# Shaping a minibinder against a Streptomyces bacteriocin

The surface this binder covers is a stretch of beta strands and adjoining loops on a Streptomyces bacteriocin. It displays aromatic and aliphatic side chains, with polar groups along one edge. The 65-residue binder lays its first and third helices across it.

Target sequence: MKKALFSLMTAAALATSVMAATPAQASVSYQVNPTRACQQQYGGGVFGASHYTWSPDGLYCYGLSFPAAITWIGTLDKHRIYSYCRATYGNRADAKVGAGWRLPESAWWCVVS

Starting binder: SKSLEEYVEIWKGLVRMISPPGEAEEYIRRLEEIARTLPREQAIRAMFNLALEALARSQAREAAQ

The predicted pose of the binder on its target:
């Protein structure tokens, strides 16, 4: 009942303690403005972002054309948002969907660690 | 070429998509007034400028987050 069982639990506790001794990750989160992300990813002529389906992964960028057109420019998917986050906040930035998002356009965050 | 009424319908779609309902209804009233009261070329330009105004306000709301 024995010292072997206690030793095993002690070793697991030490392993847990070593992992718990890992420095806490400090991070700062910035909500993604999807219009800025569209402009950064697709360049001039982009005017805004919307969603084609009710999902954080359903964002797209559009432009307005004279006299009257709303033009699909391209999607604003996780890859595009991730690229925007790194371009804006550096190579330590990641893209995450916020828990409890209400609108797809407001769902994304750049998380910088 | 499109009629002014067809241009109004295109811009109604935009303002309903990007603006709060009360604001969208005001834009729609303004679009319909432009189509009713201005010569064609002036109306086309005024409607486009109104669409840009609506878009700029939408972007300002996003930036305020």
């Amino acid at each position: 009942m024995k010292k072997a069982l206690f030793s095993l639990m002690t070793a697991a506790a030490l392993a847990t303690s070593v992992m718990a001794a890992t420095p806490a990750q400090a991070s700062v989160s910035y909500q993604v403005n999807p219009t800025r992300a569209c402009q950064q990813q697709y360049g001039g002529g982009v005017f805004g972002a919307s969603h084609y389906t009710w999902s954080p992964d359903g964002l797209y960028c559009y432009g307005l054309s004279f006299p009257a057109a709303i033009t699909w420019i391209g999607t604003l998917d996780k890859h595009r948002i991730y690229s925007y986050c790194r371009a804006t906040y550096g190579n330590r930035a990641d893209a995450k969907v916020g828990a409890g998002w209400r609108l797809p356009e407001s769902a994304w965050w750049c998380v910088v660690s | 070429s499109k009629s002014l009424e067809e241009y109004v319908e295109i811009w109604k779609g935009l303002v309903r998509m990007i603006s709060p309902p009360g604001e969208a209804e005001e834009y729609i009233r303004r679009l319909e007034e432009i189509a009713r009261t201005l010569p064609r070329e002036q109306a086309i330009r005024a409607m486009f400028n109104l669409a840009l105004e609506a878009l700029a306000r939408s972007q300002a709301r996003e930036a305020a987050q």

All structures and binding outcomes here are computational estimates, and none has been measured. Each mutant carries one or two swaps in the binder and is compared with the baseline, the best design up to that point.

## Tyrosine in place of Phe48

Phe48, in the binder's third helix, rests on the target's Leu64, Ser65 and Phe66. If you were deciding whether to order the tyrosine mutant, would you expect better or worse binding?

Prediction: Neither; it is about the same.

Tyr48 keeps Ser65 and Phe66 but leaves Leu64, and the binder's Gln59 slips off the target's Thr35. The retained aromatic ring probably does enough, but the swap is not kept.

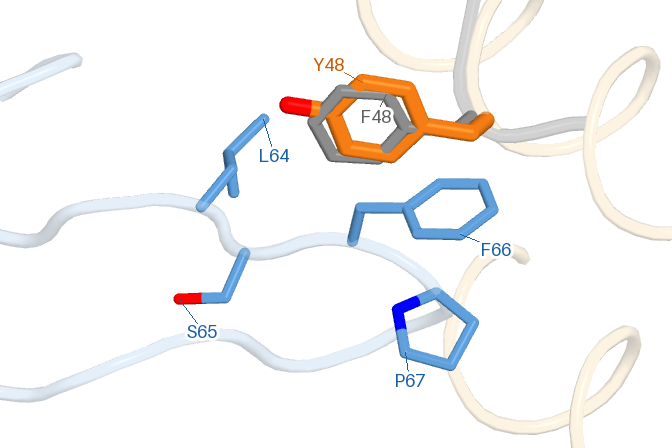
Tyrosine in place of Phe48 near the target's Leu64, Ser65 and Phe66, with the old side chain gray, the new one orange and target residues blue. These views use one predicted model apiece and draw its polar contacts as dashes; the description keeps to bonds found in a majority of the models.

## Valine in place of Leu14

Leu14, in the first helix, nestles against the target's Tyr62, Leu64 and Ile70. Would valine hurt the binder's grip?

Prediction: Yes, it would weaken binding greatly.

The mutant has no reliably modelled position on the target. Valine is shorter and less comfortable in a helix, so it may fail to fill this hydrophobic site.

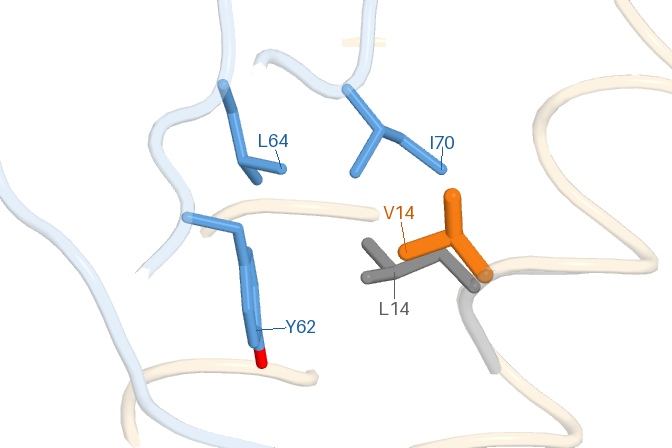
Valine in place of Leu14, overlaid on the baseline's pose beside the target's Tyr62, Leu64 and Ile70.

## Tyrosine in place of Trp11

Trp11, one turn earlier, covers the target's Leu64 and Ala68. Which way does affinity move with tyrosine?

Prediction: Steeply downward.

How this mutant would dock is uncertain. Tyrosine is still aromatic, but probably cannot cover as much nonpolar surface as tryptophan's fused rings.

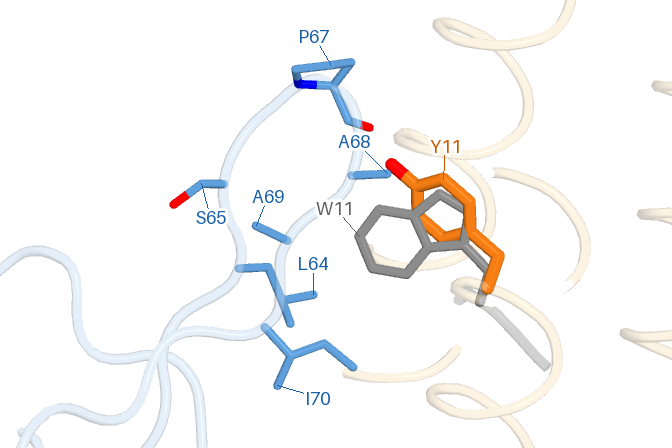
Tyrosine in place of Trp11, overlaid on the baseline's pose near the target's Leu64, Ala68 and Ile70.

## Arginine in place of Leu52

Leu52, in the third helix, leans on the target's Phe47. Is the arginine mutant better, worse or the same?

Prediction: Much worse.

Arg52 still reaches Phe47, so lost contact is not the explanation. A charged group may be costly where leucine offered only hydrocarbon.

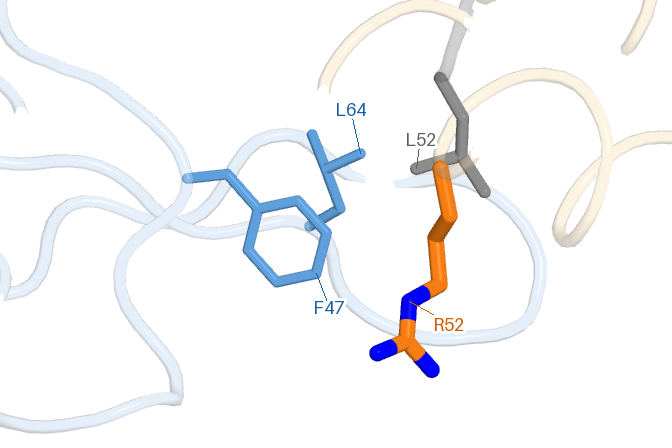
Arginine in place of Leu52 beside the target's Phe47 and Leu64.

## Methionine in place of Leu14

Leu14 meets the target's Tyr62, Leu64 and Ile70 with a branched tip. Does unbranched methionine make a tighter or looser binder?

Prediction: Far looser.

No dependable binding arrangement emerges. Both methionine and valine are nonpolar, which suggests that this site depends on leucine's particular shape.

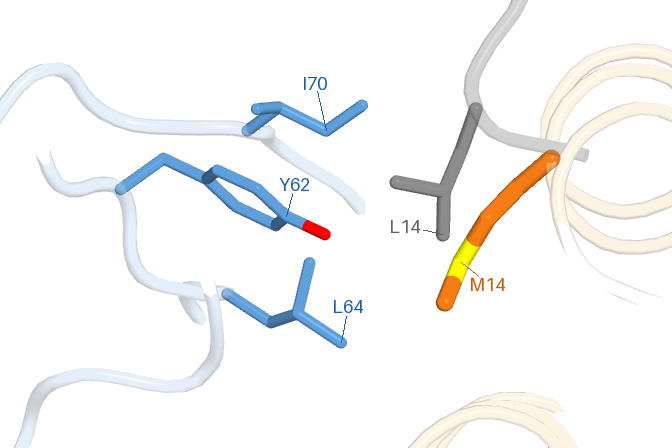
Methionine in place of Leu14 among the target's Tyr62, Leu64 and Ile70.

## Glutamate in place of Phe48

Phe48 spreads its ring over the target's Leu64, Ser65 and Phe66. Would a glutamate mutant bind better or worse than the baseline?

Prediction: Worse; binding drops sharply.

The mutant cannot be placed on the target with confidence. Glutamate removes the ring that tyrosine preserved, and probably pushes a charge against nonpolar surface.

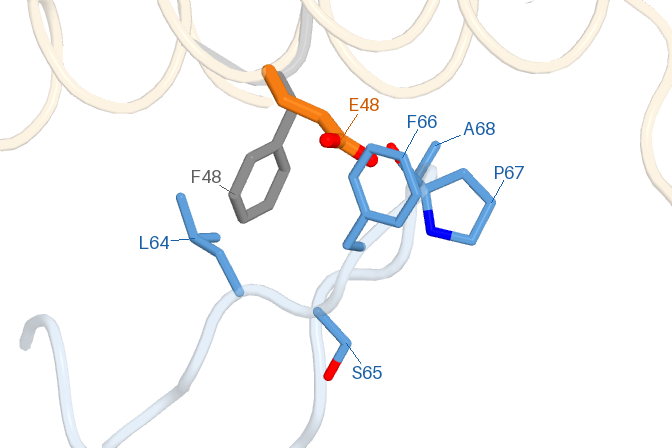
Glutamate in place of Phe48, overlaid on the baseline's pose near the target's Leu64, Ser65 and Phe66.

## Lysines in place of Glu62 and Ala63

Near the end of the third helix, the binder's Glu62 hydrogen-bonds to the target's Thr35, while Ala63 grazes the target's Asn33. Would two lysines hurt the grip?

Prediction: Yes, they would weaken it.

Lys62 only brushes Thr35, and Lys63 finds no lasting partner. The lost hydrogen bond is a plausible cause, but the two swaps cannot be judged separately.

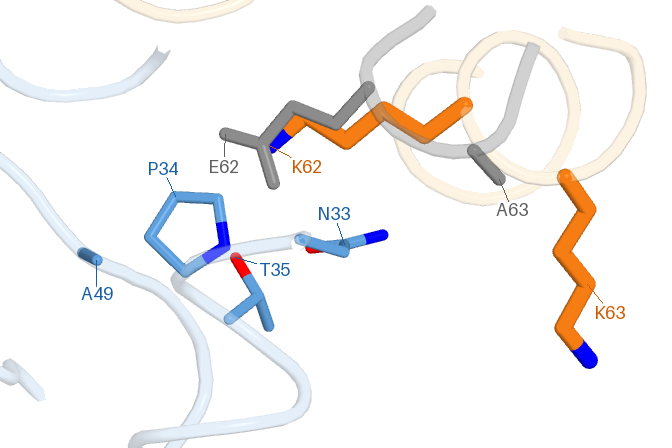
Lysines in place of Glu62 and Ala63 near the target's Asn33, Pro34 and Thr35.

## Leucine in place of Ala63

Ala63 makes only glancing contact with the target's Asn33. Which way does affinity move with the larger leucine?

Prediction: Downward.

Leu63 settles against Asn33, while the binder's Leu55 loses the target's Leu64. Hydrophobic bulk probably earns little beside a polar amide and may nudge the helix.

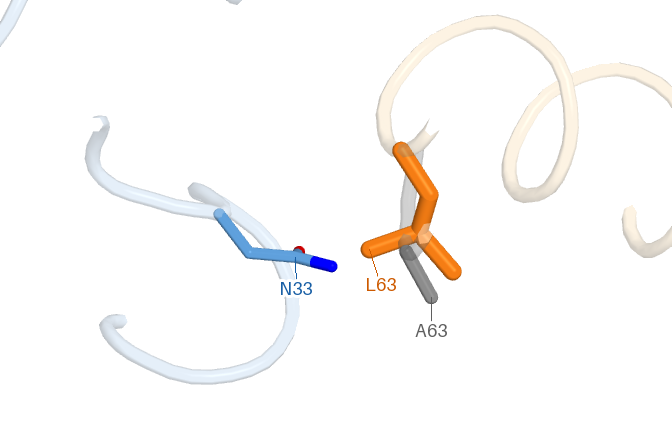
Leucine in place of Ala63 beside the target's Asn33.

## Tyrosine in place of Phe48, isoleucine in place of Ala51

Phe48 lies on the target's Leu64, Ser65 and Phe66, and Ala51, a turn along, just skims Leu64. Is this double mutant better, worse or the same?

Prediction: Worse.

Tyr48 again keeps Ser65 and Phe66, and Ile51 gets no firmer hold on Leu64. Since tyrosine alone was neutral, suspicion falls on isoleucine or the pairing, though the contacts show no clear cause.

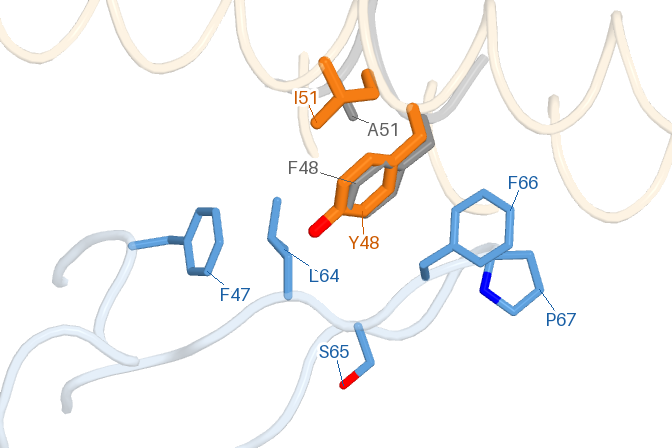
Tyrosine in place of Phe48 and isoleucine in place of Ala51 near the target's Phe47, Leu64 and Phe66.

## Methionine in place of Ala51, valine in place of Leu55

Ala51 hardly meets the target's Leu64, while Leu55, also in the third helix, touches the target's Phe47, Tyr62 and Leu64. Is this mutant tighter or looser?

Prediction: Tighter.

Met51 still only skims Leu64, and Val55 keeps just Phe47, but the binder's Ile18 now reaches the target's Tyr62. Redistributing bulk may let the helices seat better, although neither swap can be credited alone. This mutant becomes the baseline.

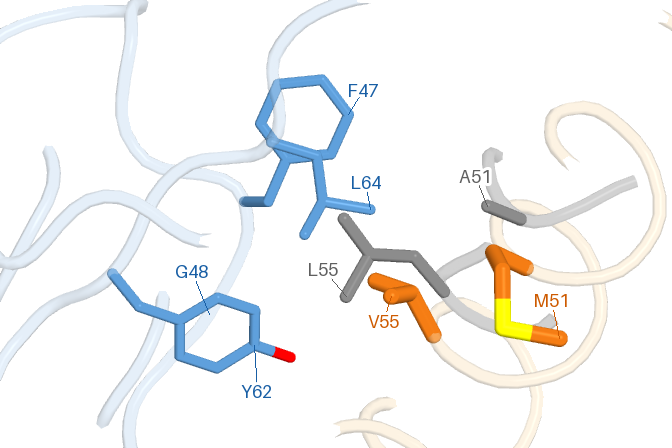
Methionine in place of Ala51 and valine in place of Leu55 near the target's Phe47, Tyr62 and Leu64.

## Histidine in place of Leu14

In the new baseline, Leu14 still sits against the target's Tyr62, Leu64 and Ile70. Should you expect better or worse binding from histidine?

Prediction: Worse; binding falls a long way.

His14 touches the same residues. The binder's Trp11 gains the target's Ile70, and the binder's Met17 shifts from the target's Tyr62 to Tyr60. A flat, polar ring probably fits poorly here, so keeping the same neighbors is not enough.

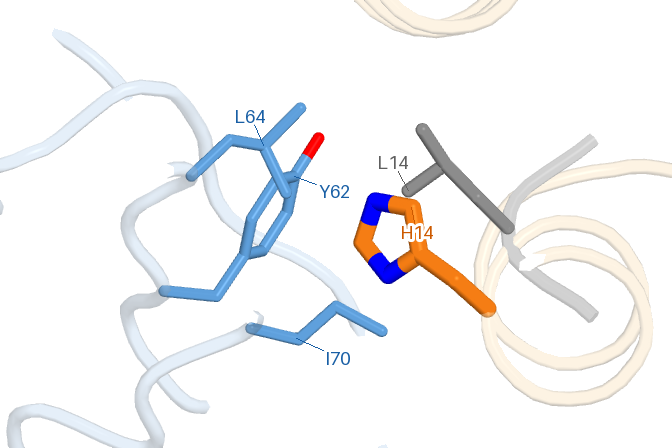
Histidine in place of Leu14 among the target's Tyr62, Leu64 and Ile70.

## Glutamine in place of Glu62

The binder's Glu62 now rests on the target's Pro34 and hydrogen-bonds to Thr35. Would glutamine hurt the grip?

Prediction: No, it would improve it.

Gln62 keeps these contacts, reaches the target's Glu105, and hydrogen-bonds to the backbone of the target's Ala49. Its own backbone bonds to the target's Ser106. The binder's Met17 loses contact with the target's Ser50 and Tyr62. The amide can donate hydrogen bonds as well as accept them, and probably avoids repulsion from Glu105. This swap joins the baseline.

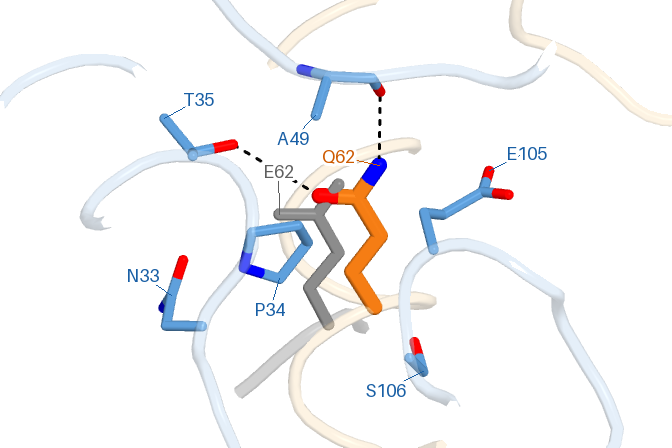
Glutamine in place of Glu62 near the target's Pro34, Thr35, Ala49, Glu105 and Ser106.

## Tryptophan in place of Gln59

Gln59, in the third helix, hydrogen-bonds to the backbone of the target's Phe47. Which way does affinity move with tryptophan?

Prediction: Nowhere; it stays about level.

Trp59 also bonds to that backbone, presumably through its ring NH, and lies against the target's Thr35. The extra bulk seems to add little, and Gln59 stays.

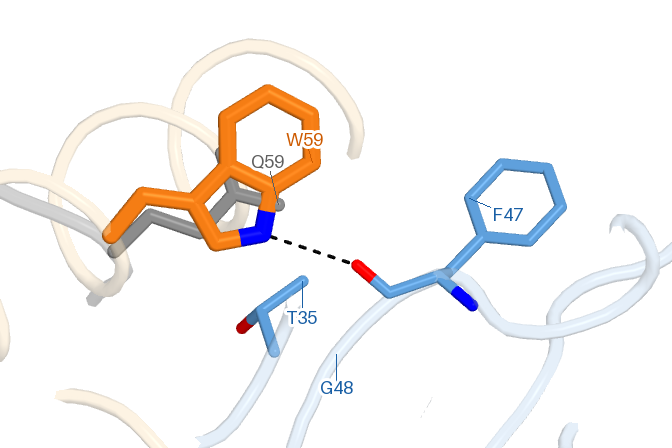
Tryptophan in place of Gln59 beside the target's Thr35 and Phe47.

## Tyrosine in place of Phe48, alongside Met51, Val55 and Gln62

In this baseline, Phe48 touches the target's Ser65 and Phe66. Is the tyrosine mutant better, worse or the same?

Prediction: Better.

Tyr48 rests on Phe66 alone, so the contacts do not explain the gain. The intervening swaps may have made a better setting for its hydroxyl: an edit that is neutral in one design can help in another. Tyr48 is carried forward.

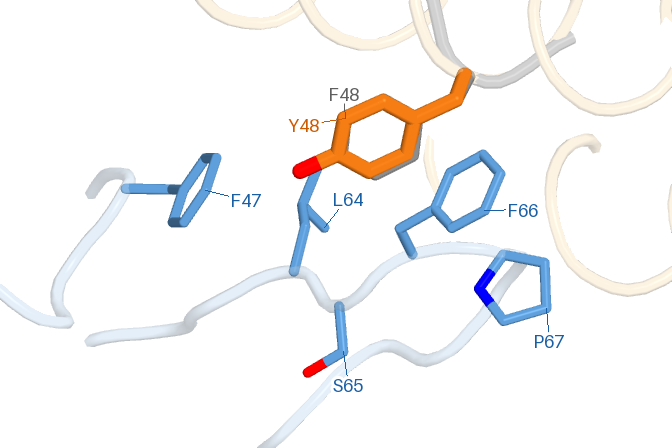
Tyrosine in place of Phe48 near the target's Leu64, Ser65 and Phe66.

## Tyrosine in place of Trp11, alongside Tyr48, Met51, Val55 and Gln62

Trp11 now spans the target's Leu64, Ala68 and Ile70. Does tyrosine make this baseline tighter or looser?

Prediction: Much looser.

Once more, no trustworthy docked structure results. The changes in the third helix apparently cannot make up for a smaller ring here.

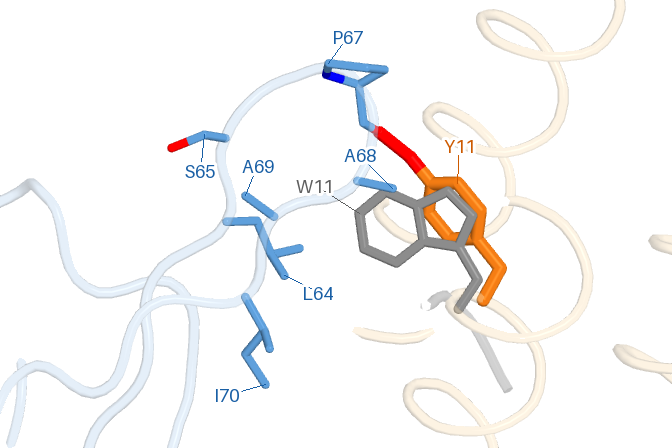
Tyrosine in place of Trp11 near the target's Leu64, Ala68 and Ile70.

## Glutamate in place of Gln59

Gln59 offers its amide to the backbone of the target's Phe47. Would a glutamate mutant bind better or worse?

Prediction: Neither; it is about the same.

Glu59 instead touches and hydrogen-bonds to the target's Thr35. The binder's Val55, Gln62 and Gln65 lose their links to the target's Phe47, Pro34 and Gln31, respectively. The new bond may offset these losses, and the baseline is unchanged.

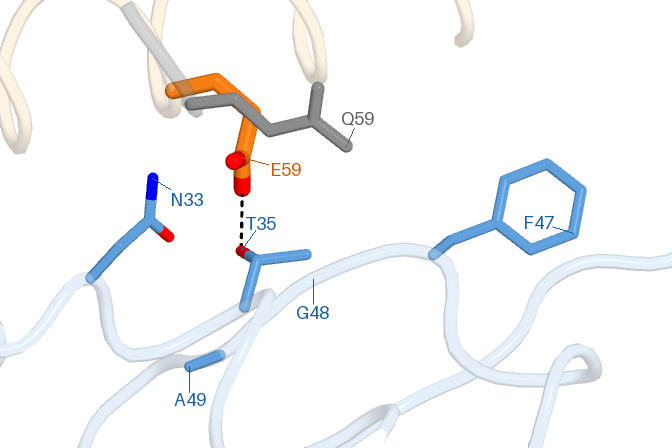
Glutamate in place of Gln59 near the target's Thr35 and Phe47.

## Glutamate in place of Leu52

Leu52 still presses on the ring of the target's Phe47. Would glutamate hurt the grip?

Prediction: Yes, severely.

The mutant's placement on the target becomes unclear. Together with the arginine result, this suggests that the site disfavors charge of either sign.

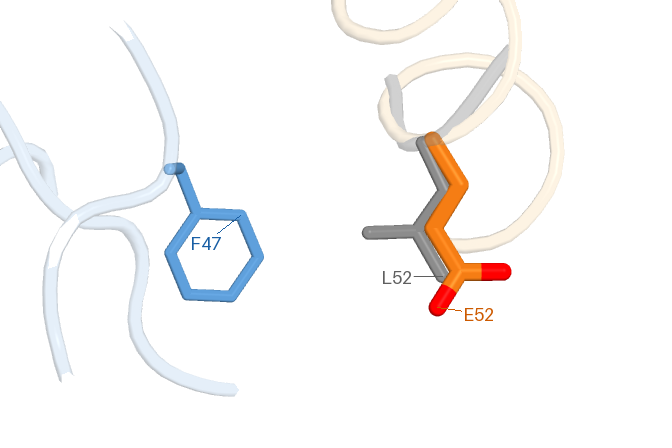
Glutamate in place of Leu52, overlaid on the baseline's pose beside the target's Phe47.

## Leucine in place of Trp11

Trp11 lies across the target's Leu64, Ala68 and Ile70. Which way does affinity move with leucine?

Prediction: Far downward.

No convincing complex is modelled. Leucine is hydrophobic and tyrosine aromatic, but neither has the breadth this site appears to need.

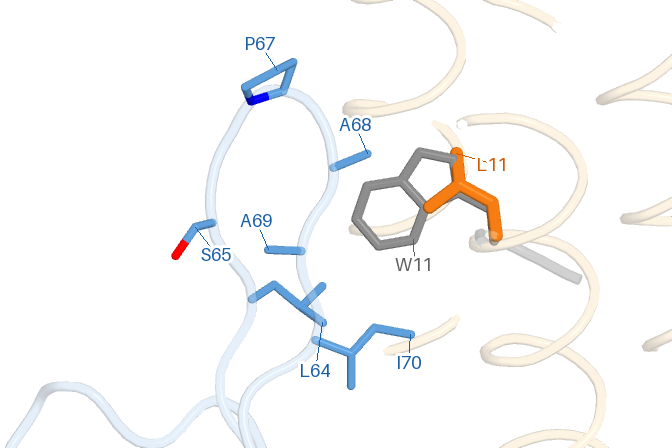
Leucine in place of Trp11, overlaid on the baseline's pose near the target's Leu64, Ala68 and Ile70.

## The resulting design

The best design carries Tyr48, Met51, Val55 and Gln62. It is predicted to bind far better than the starting binder, with a confidently modelled interface.

Final binder: SKSLEEYVEIWKGLVRMISPPGEAEEYIRRLEEIARTLPREQAIRAMYNLMLEAVARSQARQAAQ

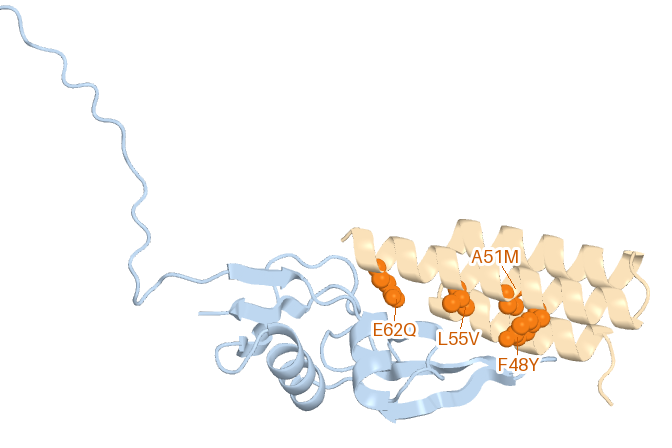
The whole final complex, with the target pale blue, the binder pale orange and side chains that differ from the start as orange spheres.

## What this target wants

The predictions favor closely fitted hydrophobic side chains over the target's Tyr62, Leu64, Ala68 and Ile70, especially the binder's Trp11 and Leu14. The binder's Tyr7, Ile10, Met17 and Ile18 extend that cover, though they were never varied.

On the third helix, they favor an aromatic ring at binder position 48 against the target's Phe66, with tyrosine ahead in the later design. They also favor nonpolar Leu52 against the target's Phe47, and Met51 paired with Val55.

At the polar edge, they favor neutral, hydrogen-bonding glutamine at binder position 62, near the target's Ala49, Glu105 and Ser106. Position 59 tolerates glutamine, tryptophan or glutamate, each of which finds a hydrogen bond.

The predictions argue against shrinking Trp11, reshaping Leu14, putting charge at 48 or 52, and adding bulk at 63. Extra contact alone is no guarantee of better predicted binding, since shape and chemistry also have to suit the site.